The surface this binder covers on a eumetazoan nucleoside diphosphate kinase is a patchwork of helices, loops and a little strand, where aromatic and aliphatic side chains lie among charged ones. The binder is a 66-residue miniprotein that starts with its third helix across this surface and its other helices touching the edges.

Target sequence: MSKDERTFLMIKPDAVHRGLIADIIKRFEQKGFKLVAMKFVKASEELLKKHYEELAKKPFYNGLVKYMGSGPVVAMVWEGQGAVLTCRAILGETDPAKSKPGTVRGDFSIHIGRNICHGSDSVDTANREIKLWFKDEELVDWEPEMAKWIYE

Starting binder sequence: GGEMELLEDLMYAYMDAVEAGDRARLSELFPQVAAFFPTEHMAVDYASYYKSQLPEAKRRYRRRRQ

Structure prediction before any mutation:
Amino acid sequence: MSKDERTFLMIKPDAVHRGLIADIIKRFEQKGFKLVAMKFVKASEELLKKHYEELAKKPFYNGLVKYMGSGPVVAMVWEGQGAVLTCRAILGETDPAKSKPGTVRGDFSIHIGRNICHGSDSVDTANREIKLWFKDEELVDWEPEMAKWIYE
Amino acid sequence: GGEMELLEDLMYAYMDAVEAGDRARLSELFPQVAAFFPTEHMAVDYASYYKSQLPEAKRRYRRRRQ
Repeated sequence: MSKDERTFLMIKPDAVHRGLIADIIKRFEQKGFKLVAMKFVKASEELLKKHYEELAKKPFYNGLVKYMGSGPVVAMVWEGQGAVLTCRAILGETDPAKSKPGTVRGDFSIHIGRNICHGSDSVDTANREIKLWFKDEELVDWEPEMAKWIYE
Repeated sequence: GGEMELLEDLMYAYMDAVEAGDRARLSELFPQVAAFFPTEHMAVDYASYYKSQLPEAKRRYRRRRQ
């Protein structure tokens, strides 16, 4: 797995309302991943229509899009070896009831419909979501001074 | 069509399980709900949305069954 691998992570409105932003960000930082982009936004209808476009023909599509735009999110890009799968492991199972203690969902979430965060499920999905949610100039090119203590 | 009626049947049962606090039933039903969506993440967002519409969703379901 490449050290240049990137994933998209999102802190959802329920976590924002619960004041969990800092606690969730800490988990990825402490693992040793590099933050590449982050923004606190209330997503536009246009953006959410593209995000959920595979559902465009469903009768609930417009309602879902409007609902998901009703609260703020923290959109993020994190970089590091194995970022996609490792960040999902840090988040825990989609169902918090199946998530182990020590994971974000295992520690902070009880119900599936309030599972507080999203992480891309593959490198291809991550690349799509990063390109959708961030402009290239919003991605920060930098090198952590302590990388030699994270990777051999 | 028929696919949406199946999803609505599942969501009615799912929301009953939420109201009852029946976590085992939720874990049984969620994979079936998720099968209607490209990703589990979208299924979670849909379930959250569906709950936000719950009084109207229940009225639609009861009308359909009349």

Every structure here is predicted, and every verdict on binding is computed from those structures rather than measured. Each round makes substitutions in the incumbent, the best binder so far, and is compared with it.

Round 1 changes Tyr14 to Met, His41 to Trp and Asp45 to Met. In silico, affinity falls far below the incumbent's. No reliable pose emerges, so only the old contacts can guide us. Tyr14 merely grazes the target, but in helix 3, His41 hydrogen-bonds to target His118 and Asp45 forms a salt bridge with target Lys12. Disturbing these polar pairings is a plausible cause.

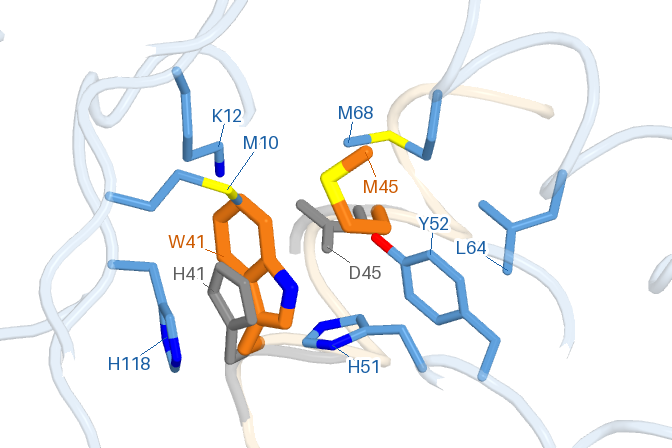
Asp45 to Met and His41 to Trp, laid onto the earlier pose near target Lys12, Tyr52 and His118, with old side chains gray, new ones orange and target residues blue. Each close-up shows one of several predicted models, with close polar atoms joined by dashes; a bond that most other predictions lack is treated as absent in the text.

Round 2 changes Met4 to Tyr, which is predicted to be strongly unfavorable. Met4, in helix 1, rests against target Pro59 and Phe60, whereas the variant cannot be placed with confidence. A rigid ring may not fit where a flexible chain does.

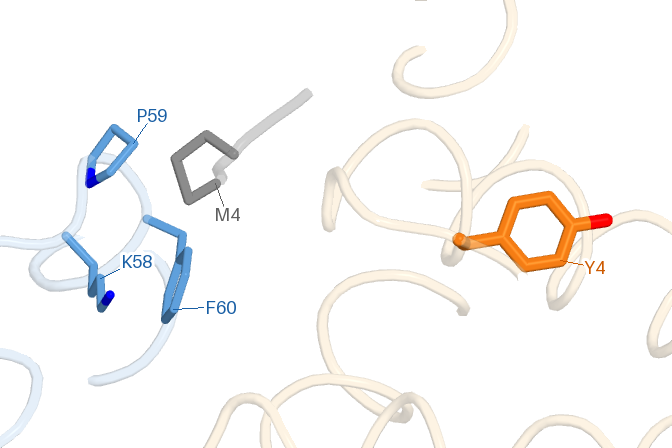
Met4 to Tyr, laid onto the earlier pose beside target Lys58, Pro59 and Phe60.

Round 3 changes Tyr49 to Lys, and modelled recognition of the target is much poorer. Tyr49, in helix 3, lies over target Gly63, Leu64 and Tyr67. The variant has no dependable pose, perhaps because a charged chain is a poor cover for this largely nonpolar patch.

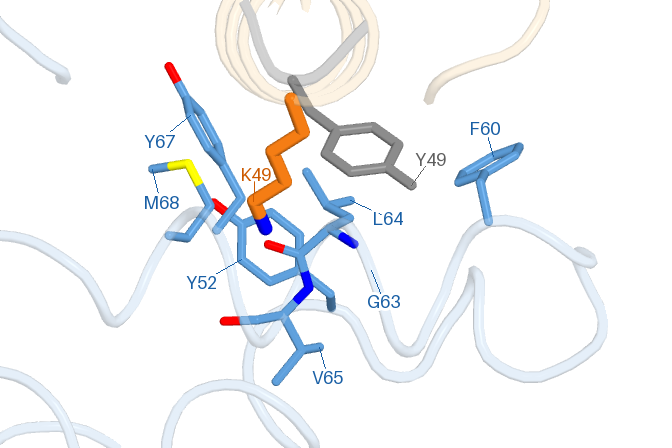
Tyr49 to Lys, laid onto the earlier pose near target Gly63, Leu64 and Tyr67.

Round 4 changes Ser27 to Tyr and Pro38 to His. Computed affinity declines steeply. Ser27, in helix 2, hydrogen-bonds to target Asp95, and the loop residue Pro38 sits against target Glu54 and Leu55. Either larger replacement could crowd its site, but the pose is too uncertain to tell.

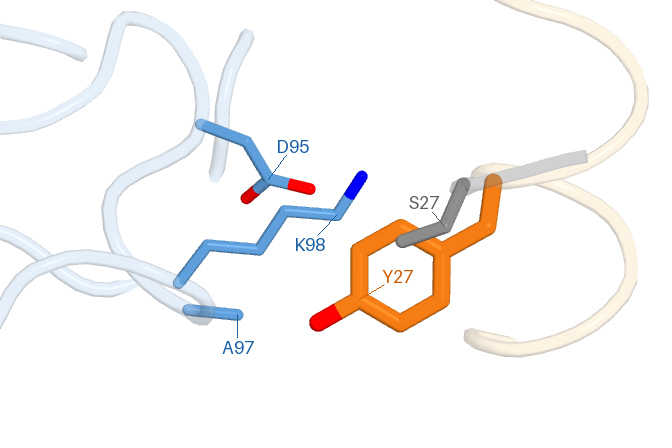
Ser27 to Tyr, with target Asp95, Ala97 and Lys98.

Round 5 changes His41 to Ser, Ser48 to Met and Ser52 to Phe, all in helix 3. The prediction is unfavorable. Ser41 still hydrogen-bonds to target His118 but no longer packs against it. Met48 and Phe52 both touch target Tyr67, yet Met48 cannot make serine's hydrogen bonds to that tyrosine and target Arg114. The cost cannot be assigned to any one change.

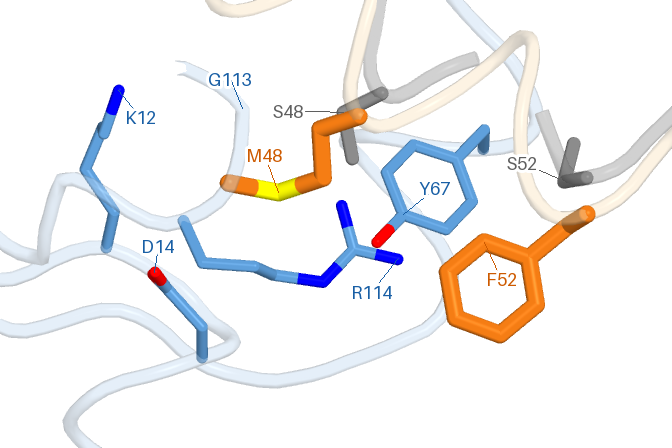
Ser48 to Met and Ser52 to Phe, with target Tyr67, Gly113 and Arg114.

Round 6 changes Arg23 to Lys, Phe30 to Ile and Asp45 to Asn. Predicted recognition is far poorer, with no trustworthy pose. In the incumbent's helix 2, Arg23 touches target Ala97, and Phe30 covers target Thr94 and Ile112. Asn45 preserves aspartate's shape but lacks the charge to pair with target Lys12, one possible explanation among several.

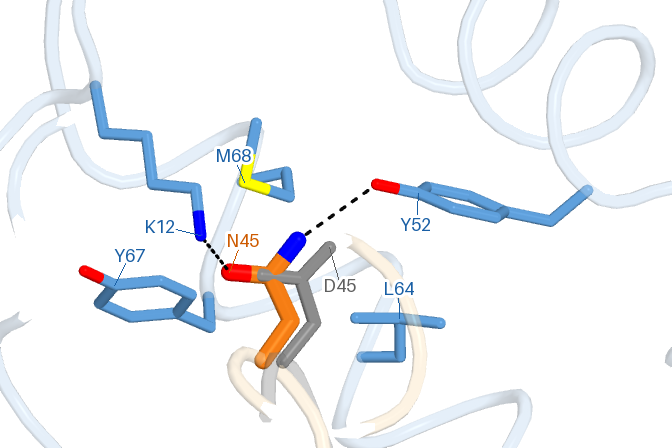
Asp45 to Asn, with target Lys12, Tyr52 and Met68.

Round 7 changes His41 to Asn. In silico, affinity improves over the incumbent's. Asparagine keeps histidine's packing and hydrogen bond with target His118 and adds a hydrogen bond to the backbone of target Gly119. The compact amide seems well matched to this polar strand. The variant becomes the incumbent.

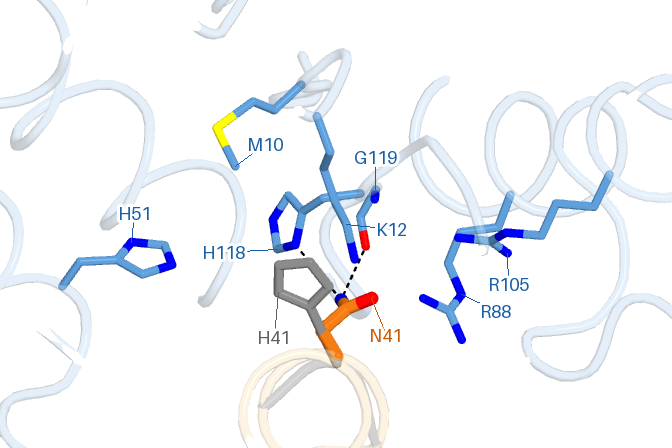
His41 to Asn, with target His118 and Gly119.

Round 8 changes Leu7 to Val, Leu26 to Glu and Tyr49 to His, a combination predicted to be highly unfavorable. His49 retains tyrosine's partners, and Glu26 settles against target Ile112. In helix 1, however, Val7 loses leucine's light touch on target Phe60, Met4 leaves target Pro59 and Phe60, and Glu3 loses its salt bridge to target Lys58. This loosening may outweigh gains elsewhere, including a salt bridge from binder Glu40 to target Arg88.

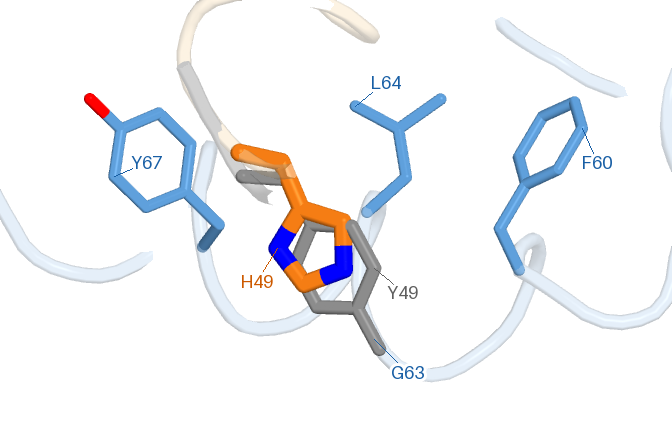
Tyr49 to His, with target Gly63, Leu64 and Tyr67.

Round 9 changes Leu26 to Gln and Leu54 to Trp. Modelled recognition improves. Gln26, in helix 2, brushes target His111 as well as Ile112, which leucine already grazed, while binder loop position 54 has no lasting contact before or after. These contacts do not explain the gain. Both substitutions are carried forward.

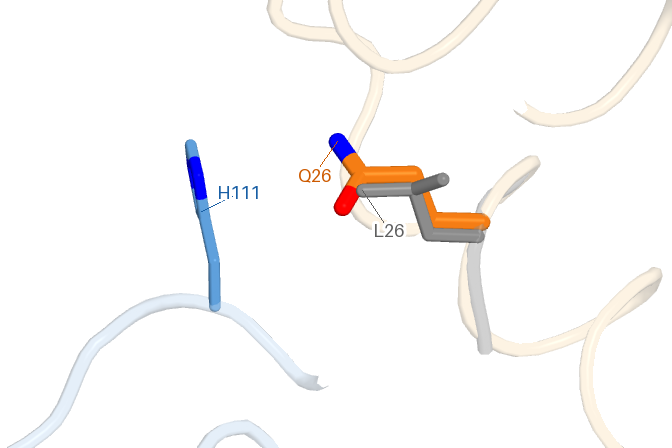
Leu26 to Gln, beside target His111.

Round 10 changes Ala13 to Glu, Asp16 to Met and Ser48 to Ala. Computed affinity is on par with that of the incumbent, which stays. Binder positions 13 and 16, in helix 1, remain off the interface. Ala48 still packs against target Tyr67 but gives up the hydrogen bonds to it and to target Arg114, suggesting that those bonds are dispensable, unless the other changes compensate.

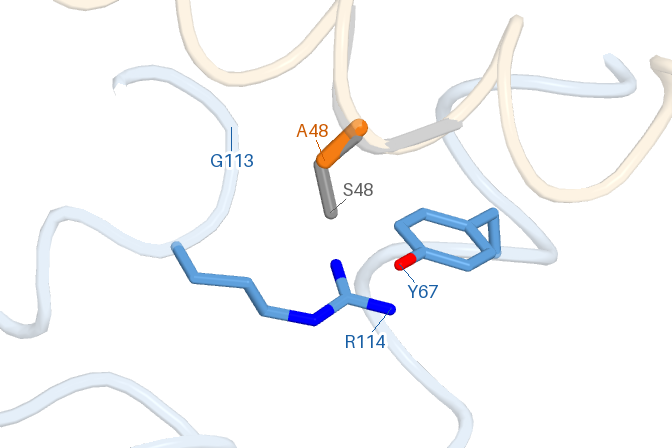
Ser48 to Ala, with target Tyr67, Gly113 and Arg114.

Round 11 changes Phe30 to Leu, Thr39 to Ile and Asn41 to Tyr. The predicted effect is strongly unfavorable. Leu30 keeps target Ile112 but loses Thr94, and Ile39, in the loop, only skims the surface. Tyr41 hydrogen-bonds to target His51 and Glu129 instead of His118 and the Gly119 backbone. New hydrogen bonds, it seems, need not repay what is lost.

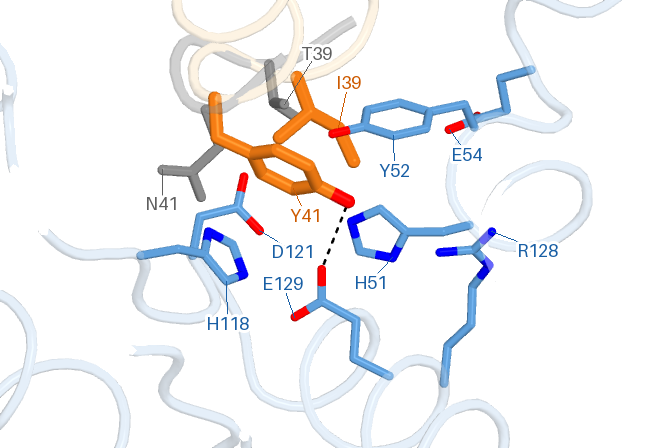
Asn41 to Tyr and Thr39 to Ile, with target His51, His118, Asp121 and Glu129.

Round 12 changes Glu3 to Gln, Phe30 to Glu and Phe37 to Leu. Predicted recognition drops sharply. Gln3 loses the salt bridge to target Lys58, and Leu37, in the loop, holds target Leu55 but not Phe60. Glu30 trades aromatic packing for a salt bridge with target Lys98, which brings it near the like charge of target Asp95. Binder Ser27 also loses its hydrogen bond to that aspartate, so the damage may be shared.

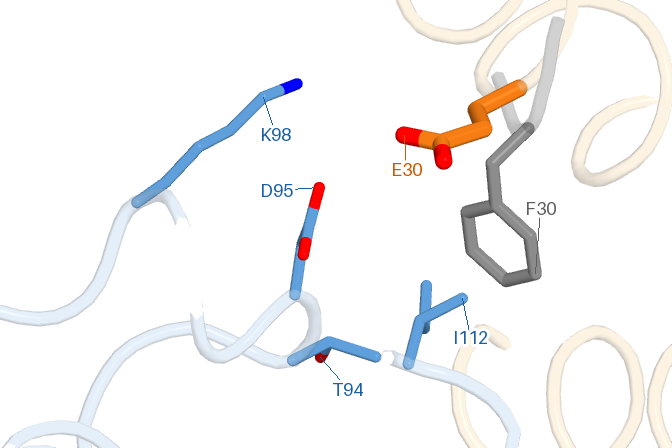
Phe30 to Glu, with target Thr94, Asp95, Lys98 and Ile112.

Round 13 changes Asp45 to Met. In silico, affinity declines greatly. Methionine packs against target Lys12, Tyr52 and Met68, but the salt bridge to Lys12 and the hydrogen bond to Tyr52 are gone, and binder Arg23 and Val44 lose some packing. This substitution from round 1 is thus damaging by itself, probably because nonpolar contact cannot satisfy the lysine's charge or the tyrosine's hydroxyl.

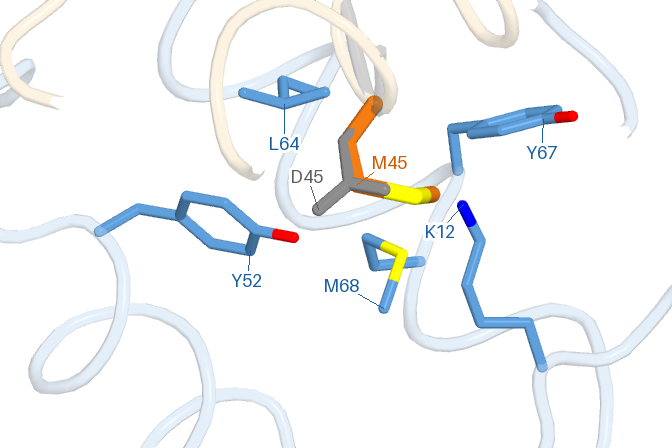
Asp45 to Met, with target Lys12, Tyr52 and Met68.

Round 14 changes Ser27 to Asn, Glu40 to Met and Tyr46 to Ser. The prediction is very unfavorable, and no convincing pose is found. In the incumbent, Ser27 and Glu40 hydrogen-bond to target Asp95 and Thr94 respectively, while Tyr46 leans on target Phe60. Methionine lacks glutamate's polar tip and serine lacks tyrosine's ring, so separate parts of the interface may weaken together.

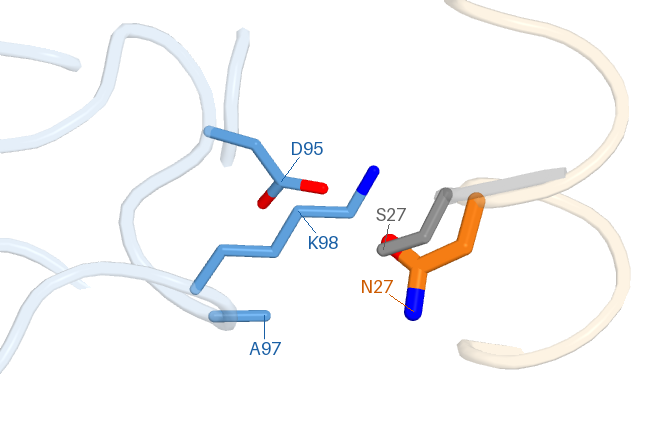
Ser27 to Asn, laid onto the earlier pose near target Asp95, Ala97 and Lys98.

Round 15 changes Phe30 to Pro, Val44 to Asn and Tyr46 to His. Modelled recognition is much poorer. Pro30 and Asn44 both still touch target Ile112 but lose target Thr94 and Asn115 respectively, while His46 stays on target Phe60. Despite some new contacts elsewhere, binder Ser27 again lets go of target Asp95, possibly because proline distorts helix 2.

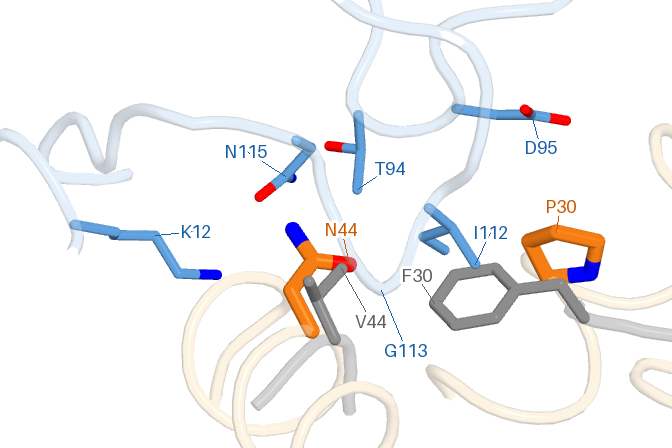
Val44 to Asn and Phe30 to Pro, with target Thr94, Ile112 and Asn115.

Round 16 changes Asp16 to Met, Thr39 to Ser and Lys51 to Arg. Computed affinity improves. Met16 remains off the interface, and Ser39 grazes target Asp121 as threonine did. Arg51, in helix 3, lies close to the like-charged target Arg114, which lysine only brushed, and binder Val44 and Ser48 shed some contact. Nothing here accounts for the improvement. All three substitutions join the incumbent.

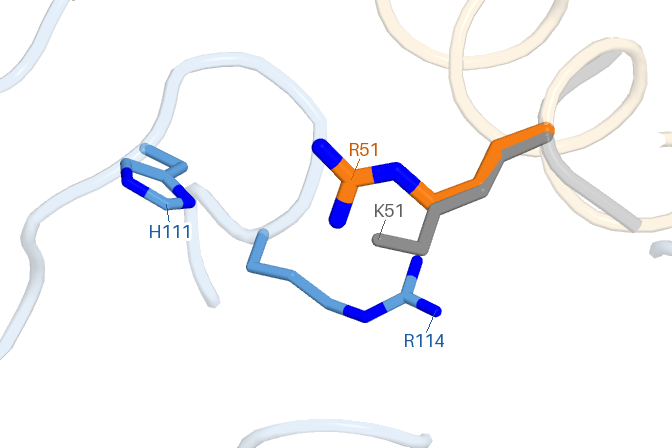
Lys51 to Arg, with target His111 and Arg114.

Round 17 changes Asn41 to Leu, Val44 to Ser and Ser52 to Leu, and is predicted to be heavily unfavorable. Leu41 cannot hydrogen-bond to the target's Gly119 backbone and makes only glancing contacts. Ser44 replaces packing against target Ile112 with hydrogen bonds to its backbone and to target Asn115, while Leu52 stays on target Tyr67. A nonpolar group at a polar site, and the reverse, could each contribute.

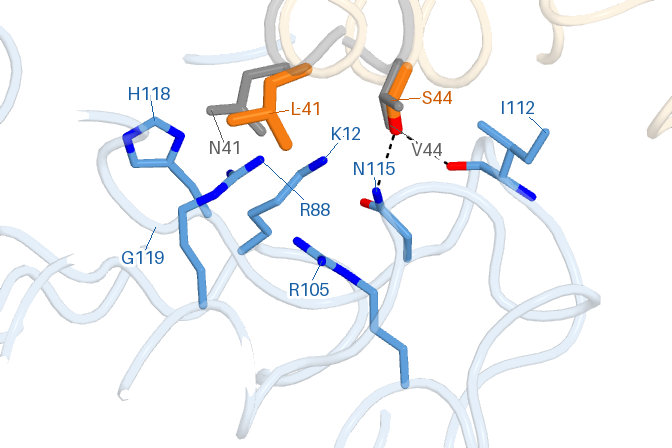
Val44 to Ser and Asn41 to Leu, with target Ile112, Asn115, His118 and Gly119.

Round 18 changes Tyr14 to Asp, Asn41 to Arg and Ser52 to His. Predicted recognition is far poorer. Asp14 loses tyrosine's faint contact with target Ile112 and Gly113, and His52 remains against target Tyr67. Arg41 reaches target His51 and forms a salt bridge with target Glu129, but misses the Gly119 backbone. The echo of round 11 suggests that long side chains overshoot this site, though neither round tests that alone.

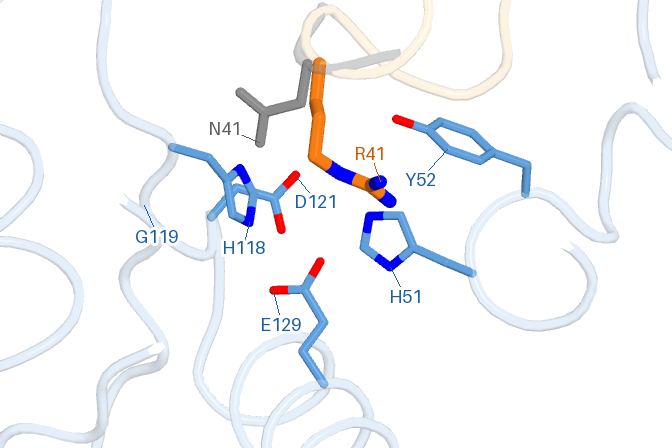
Asn41 to Arg, with target His51, His118, Gly119 and Glu129.

Round 19 changes Leu7 to Ser and Asp45 to Ser. In silico, affinity falls a long way. Ser45 keeps the hydrogen bond to target Tyr52 and the packing against Tyr52 and Met68, but loses the salt bridge to target Lys12. This points to the charge once more, although Ser7 also loses leucine's light contact with target Phe60.

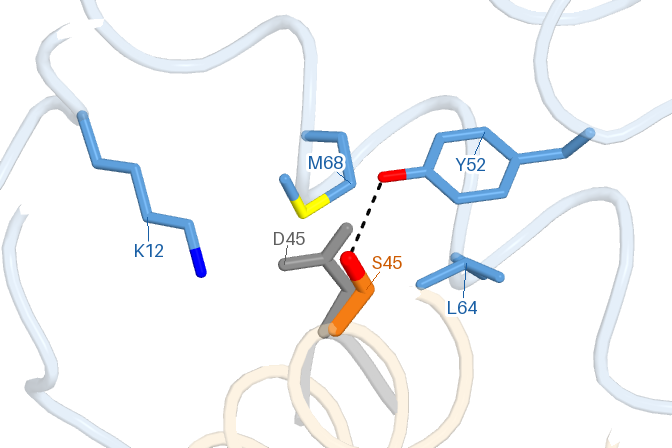
Asp45 to Ser, with target Lys12, Tyr52 and Met68.

The best design overall is the round 16 variant, which carries Asp16 to Met, Leu26 to Gln, Thr39 to Ser, His41 to Asn, Lys51 to Arg and Leu54 to Trp. Its interface is confidently modelled, and it is predicted to bind far better than the starting design.

Final binder sequence: GGEMELLEDLMYAYMMAVEAGDRARQSELFPQVAAFFPSENMAVDYASYYRSQWPEAKRRYRRRRQ

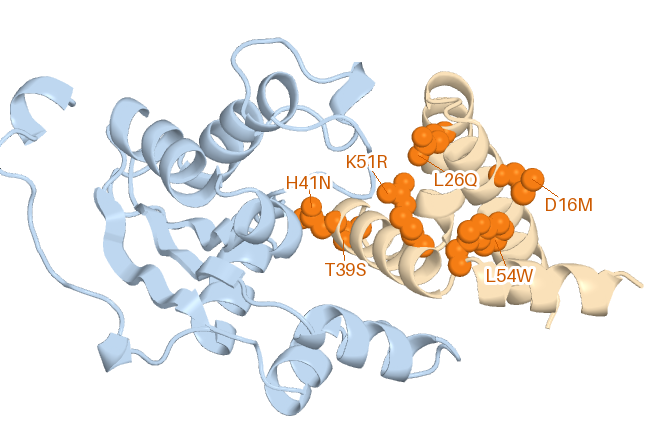
The whole final complex, with the target pale blue, the binder pale orange and the side chains that differ from the start as orange spheres.

For this target, the predictions favor a polar center on binder helix 3. Position 45 wants a short acidic side chain facing target Lys12 and Tyr52, and every variant with a neutral one fares much worse. Position 41 does best with asparagine, which reaches target His118 and the Gly119 backbone and is the only gain traced to a single substitution.

Around that center, the models favor flexible, nonpolar Met4 against target Pro59 and Phe60, and aromatic Tyr49 over target Gly63, Leu64 and Tyr67. Evidence from combined substitutions also supports keeping binder Phe30 and Val44 on target Ile112, binder Phe37 and Tyr46 on target Phe60, and the polar links from binder Glu3, Ser27 and Glu40 to target Lys58, Asp95 and Thr94 respectively. Binder position 48 appears to accept serine or alanine.

The predictions argue against removing the charge at binder position 45, placing tyrosine at 4 or lysine at 49 and, less certainly, using bulky or nonpolar side chains at 41 or giving up the aromatic ring at 30.